Student: The target is gamma-glutamylcyclotransferase from Pentatominae: MARKKKYLYFAYCVNMLSSRMECCVDKNIVRKGHAKLDGYKLLFGSYNEEWEGCLPTIAKSCCSDDVVWGVLWEVDESVKPRLDRLQGVGNKIYEQCEVEVNVFKSSSAARAMTYRLAKRPLSPILYRDLHPRLRYRPSKLYLEEMVKGAAESGLPTFYLKKLKNIAHNGYGKGTGEISVAIL

The starting nanobody is: QVQLQESGGGSVQAGGSLTLSCAASGYSGFIAVTGWFRQAPGKENEGVAAISTVTGATTYADSVKGRFTISRDNAKDTVYLRMNSLKPEDTAIYYCASGLFFRLSLGGYKYWGQGTQVTVSS

Structure prediction before any mutation:
């Protein structure tokens, strides 16, 4: 019997929420814990019509003290196409990349796959008083789902506070389905 | 554009059973969740049960756990709600809805059916 191949997925977006992974990727998804990605910062870019706000991404930071926390999922390779579709890889919204993360309460690092926006967000210095859709803000709904997933997985309290303080655009009153095309 | 049609509502005595059906047409293939909601007279809408059309995962409101079962037949684009041990407080208009979020809150459900009445007599 051939062994099923599995890989680690580092989620820092709404995919930190187990119910979303169970619904859309694998109902038997396994959470391996949470981890931090050192030397990266969390940014928002690429406006998404269905979420009514900008989507999260990660970028290397020149400050080594910058960190992004997230959840490690063990993903069966057979369901990777579902995760890629959820992330809009076929439409070049997100692209896959490999990162090295420090597993919480472990002395070891782990290599994991993650997703980053294929189109780099504009630098904050390049922004002026642009329209709200171009201000690199998530929708209220998107941010609430991120915070819920982070809290569910027990990410550190200081990080939850950091996420809750991200400015959002106020949209997301629950008027219907939000498309799965972009995360 | 997805269209949802409920059926199977009706009147039943307390302790009885009913099965509701939600047939989808115009399905895009990426509506990830179908849920059942209900609105009793004078009350707000509440989530009853939801199922993933992708993975088959289910979730239930505490008030119906053990009595109601949600299931799917993807070949027929149909979701079922089997309701056993019905109580008068289950009396409501039942709506099926489809969306992306796997949860029982109203947010994230884009497509809604017209509703079907369930009446449970004492």
């Amino acid at each position: 019997m051939a062994r099923k191949k599995k890989y680690l997925y580092f989620a820092y977006c709404v995919n930190m929420l187990s119910s979303r992974m169970e619904c859309c990727v694998d109902k038997n998804i396994v959470r391996k814990g949470h981890a931090k990605l050192d030397g990266y910062k969390l940014l928002f870019g690429s406006y998404n019509e269905e979420w009514e706000g900008c989507l999260p991404t990660i970028a290397k930071s020149c400050c080594s003290d910058d960190v992004v926390w997230g959840v490690l999922w063990e993903v069966d390779e057979s369901v990777k196409p579902r995760l890629d579709r959820l992330q809009g890889v076929g439409n070049k919204i997100y692209e896959q990349c490999e990162v090295e993360v420090n597993v919480f309460k472990s002395s070891s690092a782990a290599r994991a796959m993650t997703y980053r926006l294929a189109k780099r967000p504009l630098s904050p210095i390049l922004y002026r008083d642009l329209h709200p859709r171009l201000r690199y803000r998530p929708s209220k709904l998107y941010l609430e789902e991120m915070v819920k997933g982070a809290a569910e997985s027990g990410l550190p309290t200081f990080y939850l506070k950091k996420l809750k303080n991200i400015a959002h655009n106020g949209y997301g009153k629950g008027t219907g389905e939000i498309s799965v095309a972009i995360l | 554009q997805v269209q949802l049609q409920e059926s199977g509502g009706g009147s039943v005595q307390a302790g009885g059973s009913l099965t509701l059906s939600c047939a989808a047409s115009g399905y895009s293939g990426f509506i990830a969740v179908t849920g059942w909601f209900r609105q009793a007279p004078g009350k707000e809408n509440e989530g009853v049960a939801a199922i993933s059309t992708v993975t088959g995962a289910t979730t239930y409101a505490d008030s119906v756990k053990g009595r109601f079962t949600i299931s799917r037949d993807n070949a027929k684009d149909t979701v079922y709600l089997r309701m056993n041990s019905l109580k008068p407080e289950d009396t409501a208009i039942y709506y099926c809805a489809s969306g992306l979020f796997f949860r029982l809150s109203l947010g994230g459900y884009k497509y809604w059916g017209q509703g079907t009445q369930v009446t449970v007599s004492s």

How does it sit?

Tutor: Numbering runs sequentially along each chain. In the binder's CDR2, S52 and T55 lie against target C23, and V54 against target R82. In CDR3, L100 and F101 pack on target W51, F102 meets target C23, and R103 forms a salt bridge with target E145. All structures here are computed, and so is every verdict on whether an edit helps binding, hurts it or leaves it alone.

Student: What do the binder edits A32P in CDR1 and G108V in CDR3 do? Neither original residue has a steady contact.

Tutor: The modelled interface holds level, so the start remains the current lead. The pose shifts, with P32 against target C23 and C24 and V108 grazing target L141, for no net gain.

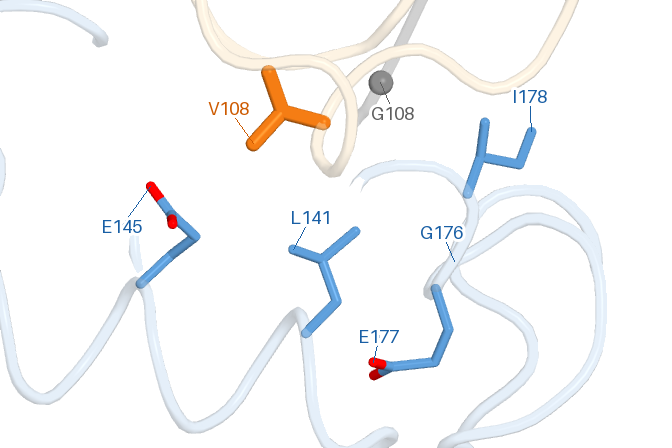
G108V near target L141 and E145, with the old side chain gray, the new one orange and target residues blue. Dashes in these pictures mark polar contacts in a single prediction; only those that persist from model to model count as bonds in the text.

Student: What about G29A, T55W, G99H and F101R together? G29 brushes target R85, T55 packs on target C23 and C24, G99 has no steady partner, and F101 lies on target W51, L141 and E145.

Tutor: The modelled interface deteriorates sharply, and no reliable pose emerges. Bulk at 55 or charge at 101 could be responsible, but the four edits cannot be separated.

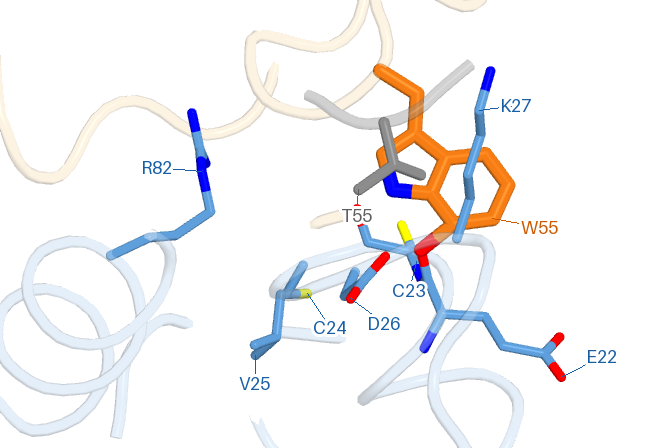
T55W beside target C23, C24 and V25.

Student: And Y111T, in CDR3? The tyrosine has no steady target contact.

Tutor: The modelled interface deteriorates, and the placement becomes uncertain. Contacts don't explain this; the ring may support the loop's own shape.

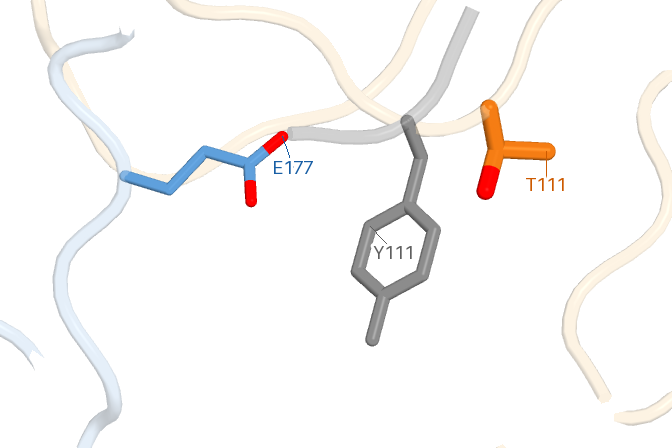
Y111T near target E177.

Student: How about F102L, where the ring rests on target C23?

Tutor: The modelled interface improves, making this the current lead. Leucine keeps the C23 contact while the pose shifts: binder S28 gains a hydrogen bond to target E50, and binder F30 meets target N48 and L55. The smaller hydrophobic side chain may let the nanobody settle better.

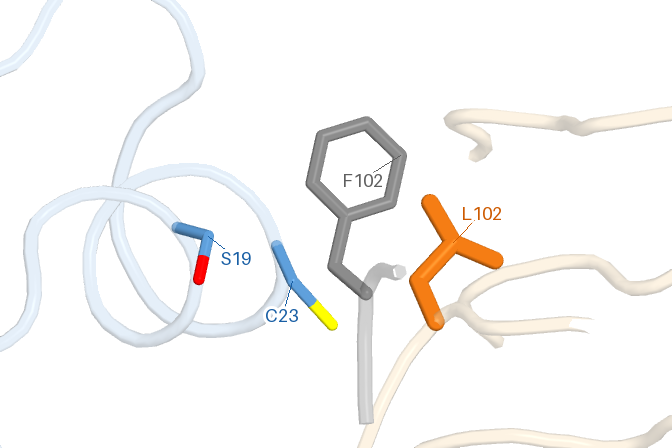
F102L beside target S19 and C23.

Student: What about R103L with K110S? In CDR3, R103 pairs with target E145, close to the like-charged target K148, and K110 pairs with target E52.

Tutor: This brings a large deterioration in the modelled interface. In a shifted pose, L103 has no steady partner and S110 only skims target E50. Losing both salt bridges is the likely cost.

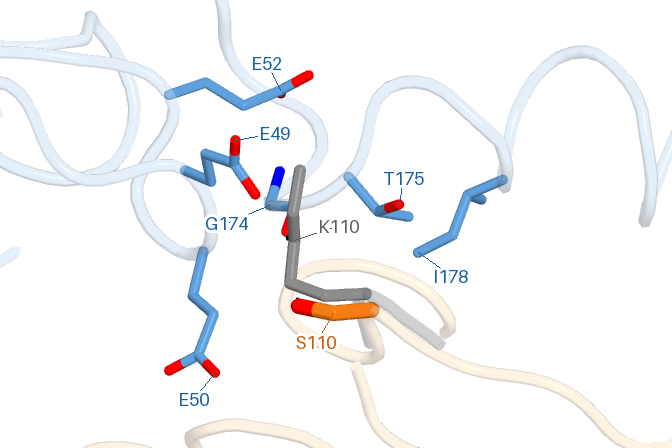
K110S near target E50 and E52.

Student: And I31M, where the CDR1 isoleucine packs on target E50?

Tutor: The modelled interface is essentially unchanged, and the current lead stays. Methionine makes the same contact, so it seems an adequate substitute, although binder K110 loses its bridge to target E52.

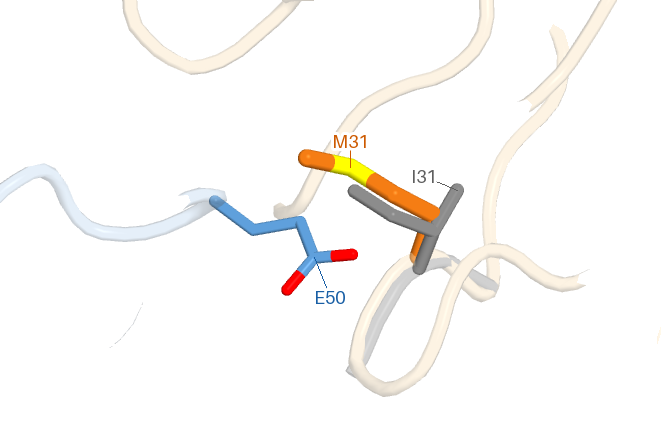
I31M beside target E50.

Student: What of A32S with Y111R? A32 now rests on target C24, and Y111 brushes target E50.

Tutor: The modelled interface deteriorates badly, leaving no dependable pose. Removing the ring at 111 may again matter, though a polar group against C24 could also contribute.

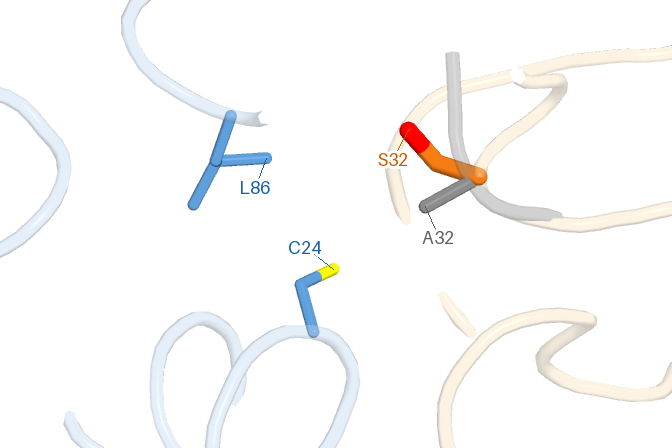
A32S near target C24 and L86, laid onto the earlier design's pose.

Student: And G108D? The glycine lightly touches target L141, K173 and G174.

Tutor: The modelled interface suffers a steep deterioration, and the nanobody cannot be placed reliably. Valine was tolerated in an earlier pair, so charge beside L141 may matter more than size.

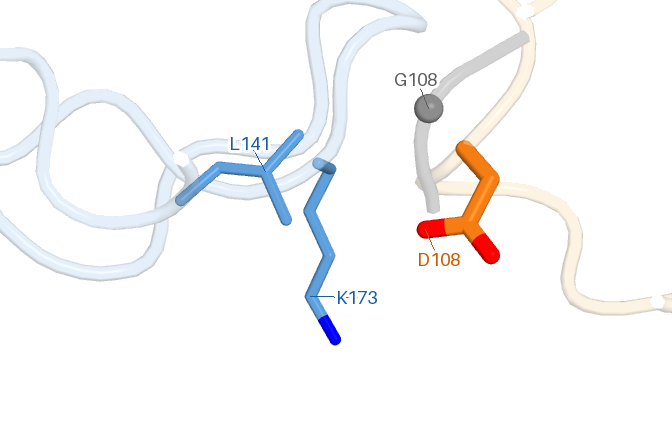
G108D near target L141 and K173, laid onto the earlier design's pose.

Student: What does T55Y do? The threonine hydrogen-bonds to the backbone of target C23 and packs on C23 through V25.

Tutor: The modelled interface deteriorates heavily, with no convincing pose. This snug site probably suits a small hydroxyl side chain and lacks room for a ring, which also fits the tryptophan variant.

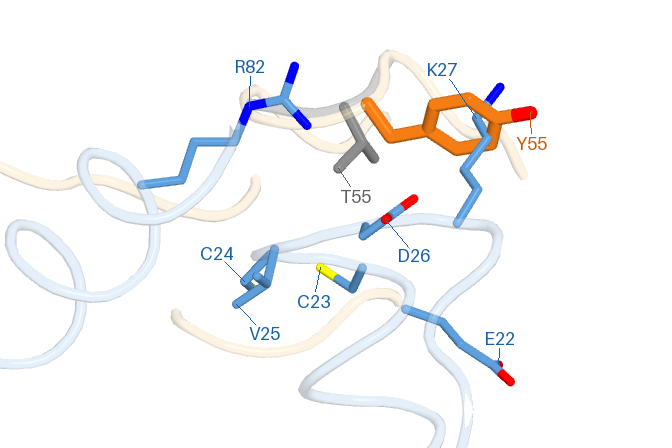
T55Y beside target C23 to V25, laid onto the earlier design's pose.

Student: How about L100R with L106I? L100 packs on target W51 and its backbone hydrogen-bonds to target R20, while L106 in CDR3 skims target T175 and E177.

Tutor: The modelled interface deteriorates greatly, and the pose is unresolved. Arginine may be unwelcome between W51 and the positive R20, though its effect isn't isolated.

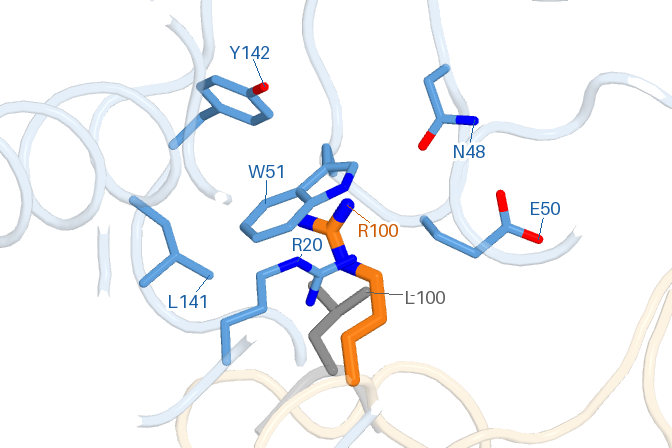
L100R near target R20 and W51, laid onto the earlier design's pose.

Student: And F30I with R103S? F30 in CDR1 touches target N48, W51, L55, Q87 and I93, and R103 bridges to target E145.

Tutor: Deterioration of the modelled interface is severe, with no trustworthy placement. Serine cannot form that salt bridge, but the edit at 30 may share the blame.

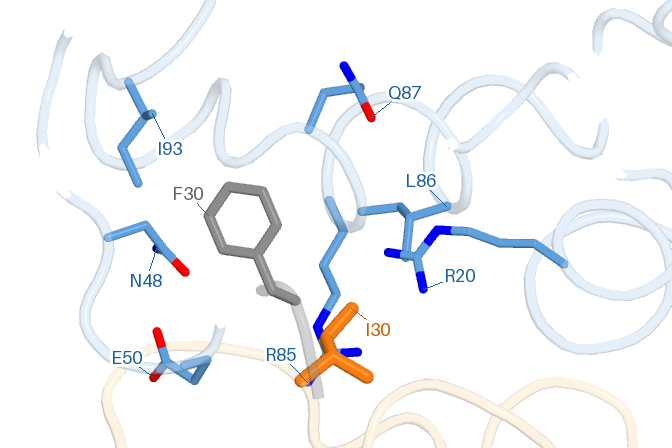
F30I near target N48, Q87 and I93, laid onto the earlier design's pose.

Student: What about F30G with L100Y? F30 has those same contacts, and L100 meets target W51 and R20.

Tutor: The modelled interface improves greatly, and this becomes the current lead. Y100 packs on target R20, E50, W51 and L141 and adds a hydrogen bond to the E50 backbone, while G30's backbone bonds to R20. Both old residues touched W51, so removing one ring may make room for another that can also hydrogen-bond. Neither edit can take sole credit.

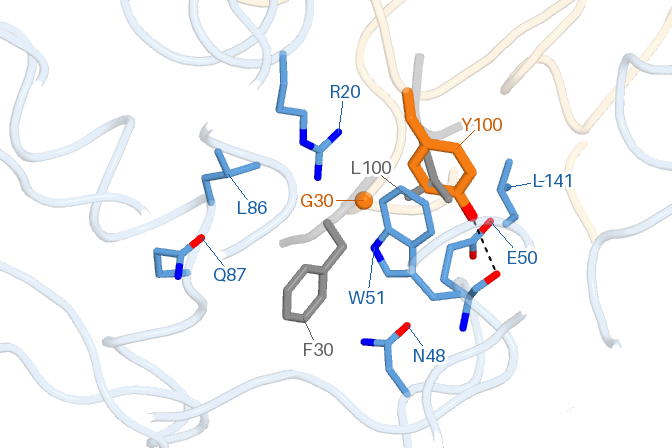
L100Y and F30G near target R20, E50, W51 and L141.

Student: And F101L with Y111F? F101 lies against target L17, R20, W51 and E145, and Y111 now hydrogen-bonds to target E50.

Tutor: The modelled interface deteriorates markedly. The pose moves, L101 ends up on target I178, and F111 has no steady contact. Leucine may fill the W51 site poorly, and phenylalanine lacks the hydroxyl for E50.

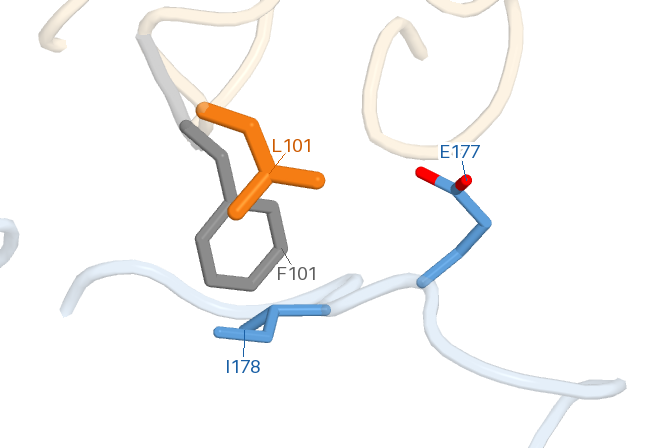
F101L near target E177 and I178, with the old binder laid onto the new pose.

Student: What about I31M, S52A, A57G and K110R? I31 touches target E50, and S52 packs on target C23 and bonds to its backbone. A57 in CDR2 meets target K27, and K110 forms a salt bridge and hydrogen bond with target E50.

Tutor: The modelled interface improves, and the current lead takes all four. R110 keeps both E50 links and adds packing on target K173. A52 stays on C23, whose backbone now bonds to binder T55; M31 loses steady contact and G57 only grazes K27. Arginine's longer reach may help, but no edit is isolated.

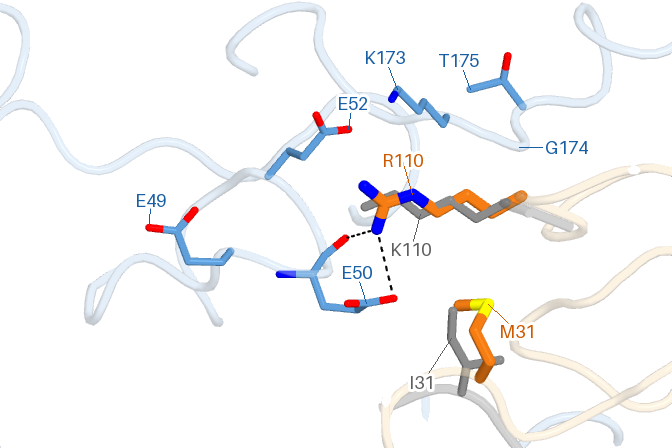
K110R and I31M near target E50 and K173.

Student: And A52N, where the alanine sits on target C23?

Tutor: A large deterioration of the modelled interface follows, with no credible pose. Serine and alanine both fit, so asparagine is probably too big.

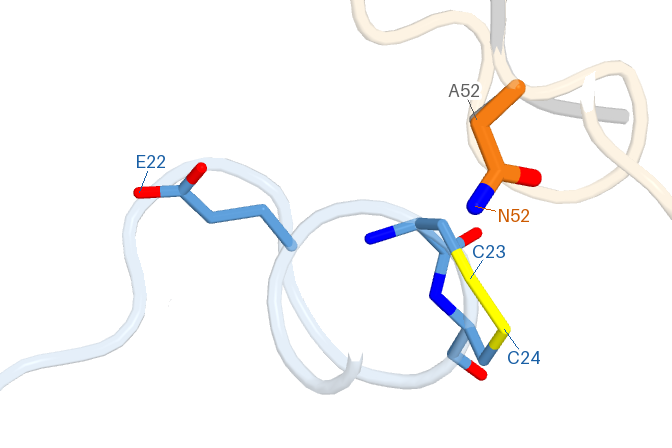
A52N beside target E22 to C24, laid onto the earlier design's pose.

Student: How about G107R with R110N? G107 in CDR3 brushes target E145 and G174 through G176, while R110 holds target E50 and K173.

Tutor: The modelled interface deteriorates strongly. R107 forms salt bridges with target E144 and E145, near the positive K148, but the pose shifts. N110 merely packs on target G174, and binder Y100 leaves target W51. The new bridges apparently cannot replace what is lost.

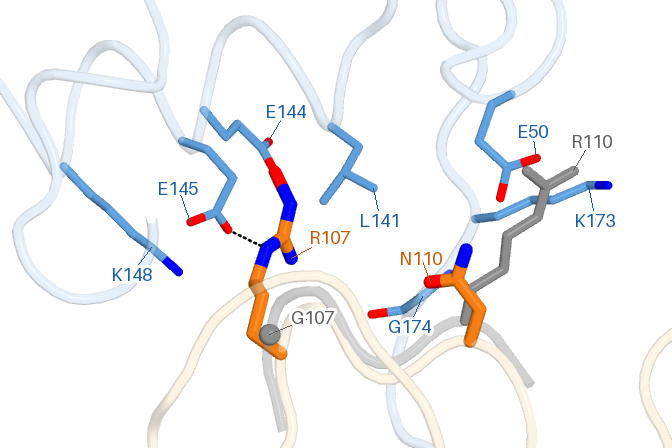
R110N and G107R near target E50, E144, E145 and K173.

Student: And Y100K? The tyrosine hydrogen-bonds to target R20 and E50 and packs on E50, W51 and L141.

Tutor: The modelled interface deteriorates drastically. In a shifted pose, lysine only skims target C23, S179 and V180. A flexible, charged chain seems a poor match for a site that accepts leucine or tyrosine.

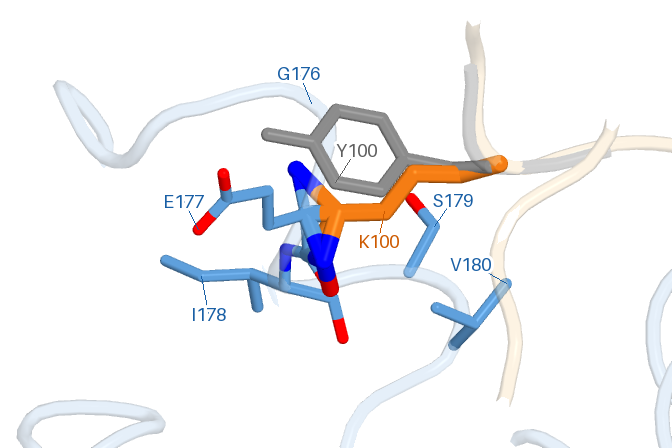
Y100K near target S179 and V180, with the old binder laid onto the new pose.

Student: What of G30R, Y100R, F101T and G107N? G30 has no steady contact now, Y100 and F101 both meet target R20 and W51, and G107 skims target E145 and G174 through G176.

Tutor: The modelled interface deteriorates steeply, and no pose is dependable. Removing both rings from W51 is a plausible cause, though the other edits may contribute.

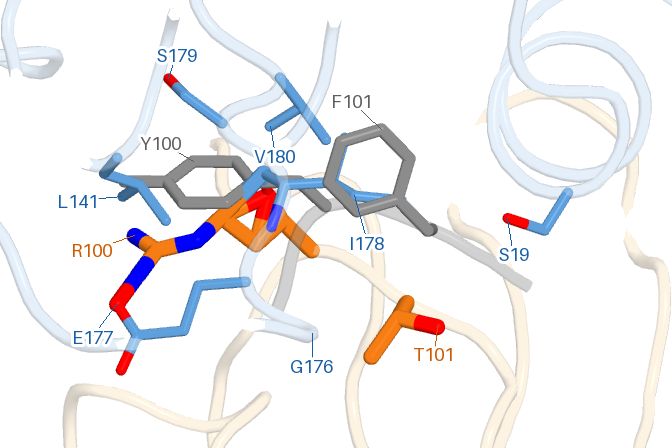
Y100R and F101T near target S19, L141 and I178.

Student: Which design comes out best?

Tutor: The one carrying F30G, I31M, S52A, A57G, L100Y, F102L and K110R. Its interface is confidently predicted and greatly improved over the start: QVQLQESGGGSVQAGGSLTLSCAASGYSGGMAVTGWFRQAPGKENEGVAAIATVTGGTTYADSVKGRFTISRDNAKDTVYLRMNSLKPEDTAIYYCASGYFLRLSLGGYRYWGQGTQVTVSS

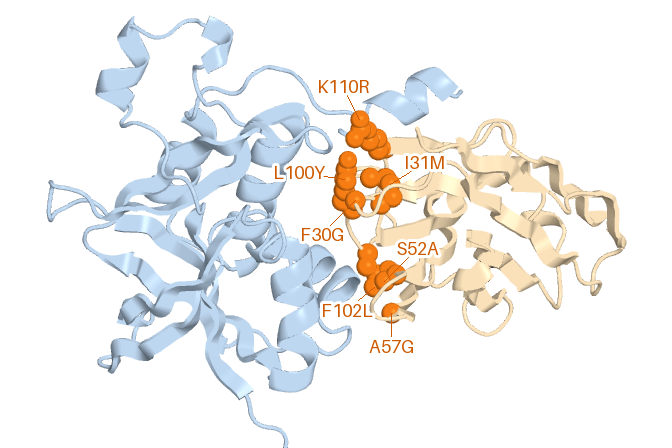
The final complex, with the target pale blue, the binder pale orange and side chains that differ from the start as orange spheres.

Student: So what does this target want from a binder?

Tutor: The predictions favor aromatic rings at binder positions 100 and 101 against target W51, with tyrosine at 100 also bonding to target E50 and glycine accompanying it at 30. Around target C23, they favor compact side chains: alanine or serine at 52, threonine at 55, and leucine over phenylalanine at 102. They also favor keeping Y111, and arginines at 103 and 110 facing target E145 and E50, though those arginines are judged only alongside other edits. They disfavor bulk at 52 or 55, positive charge at 100 and aspartate at 108.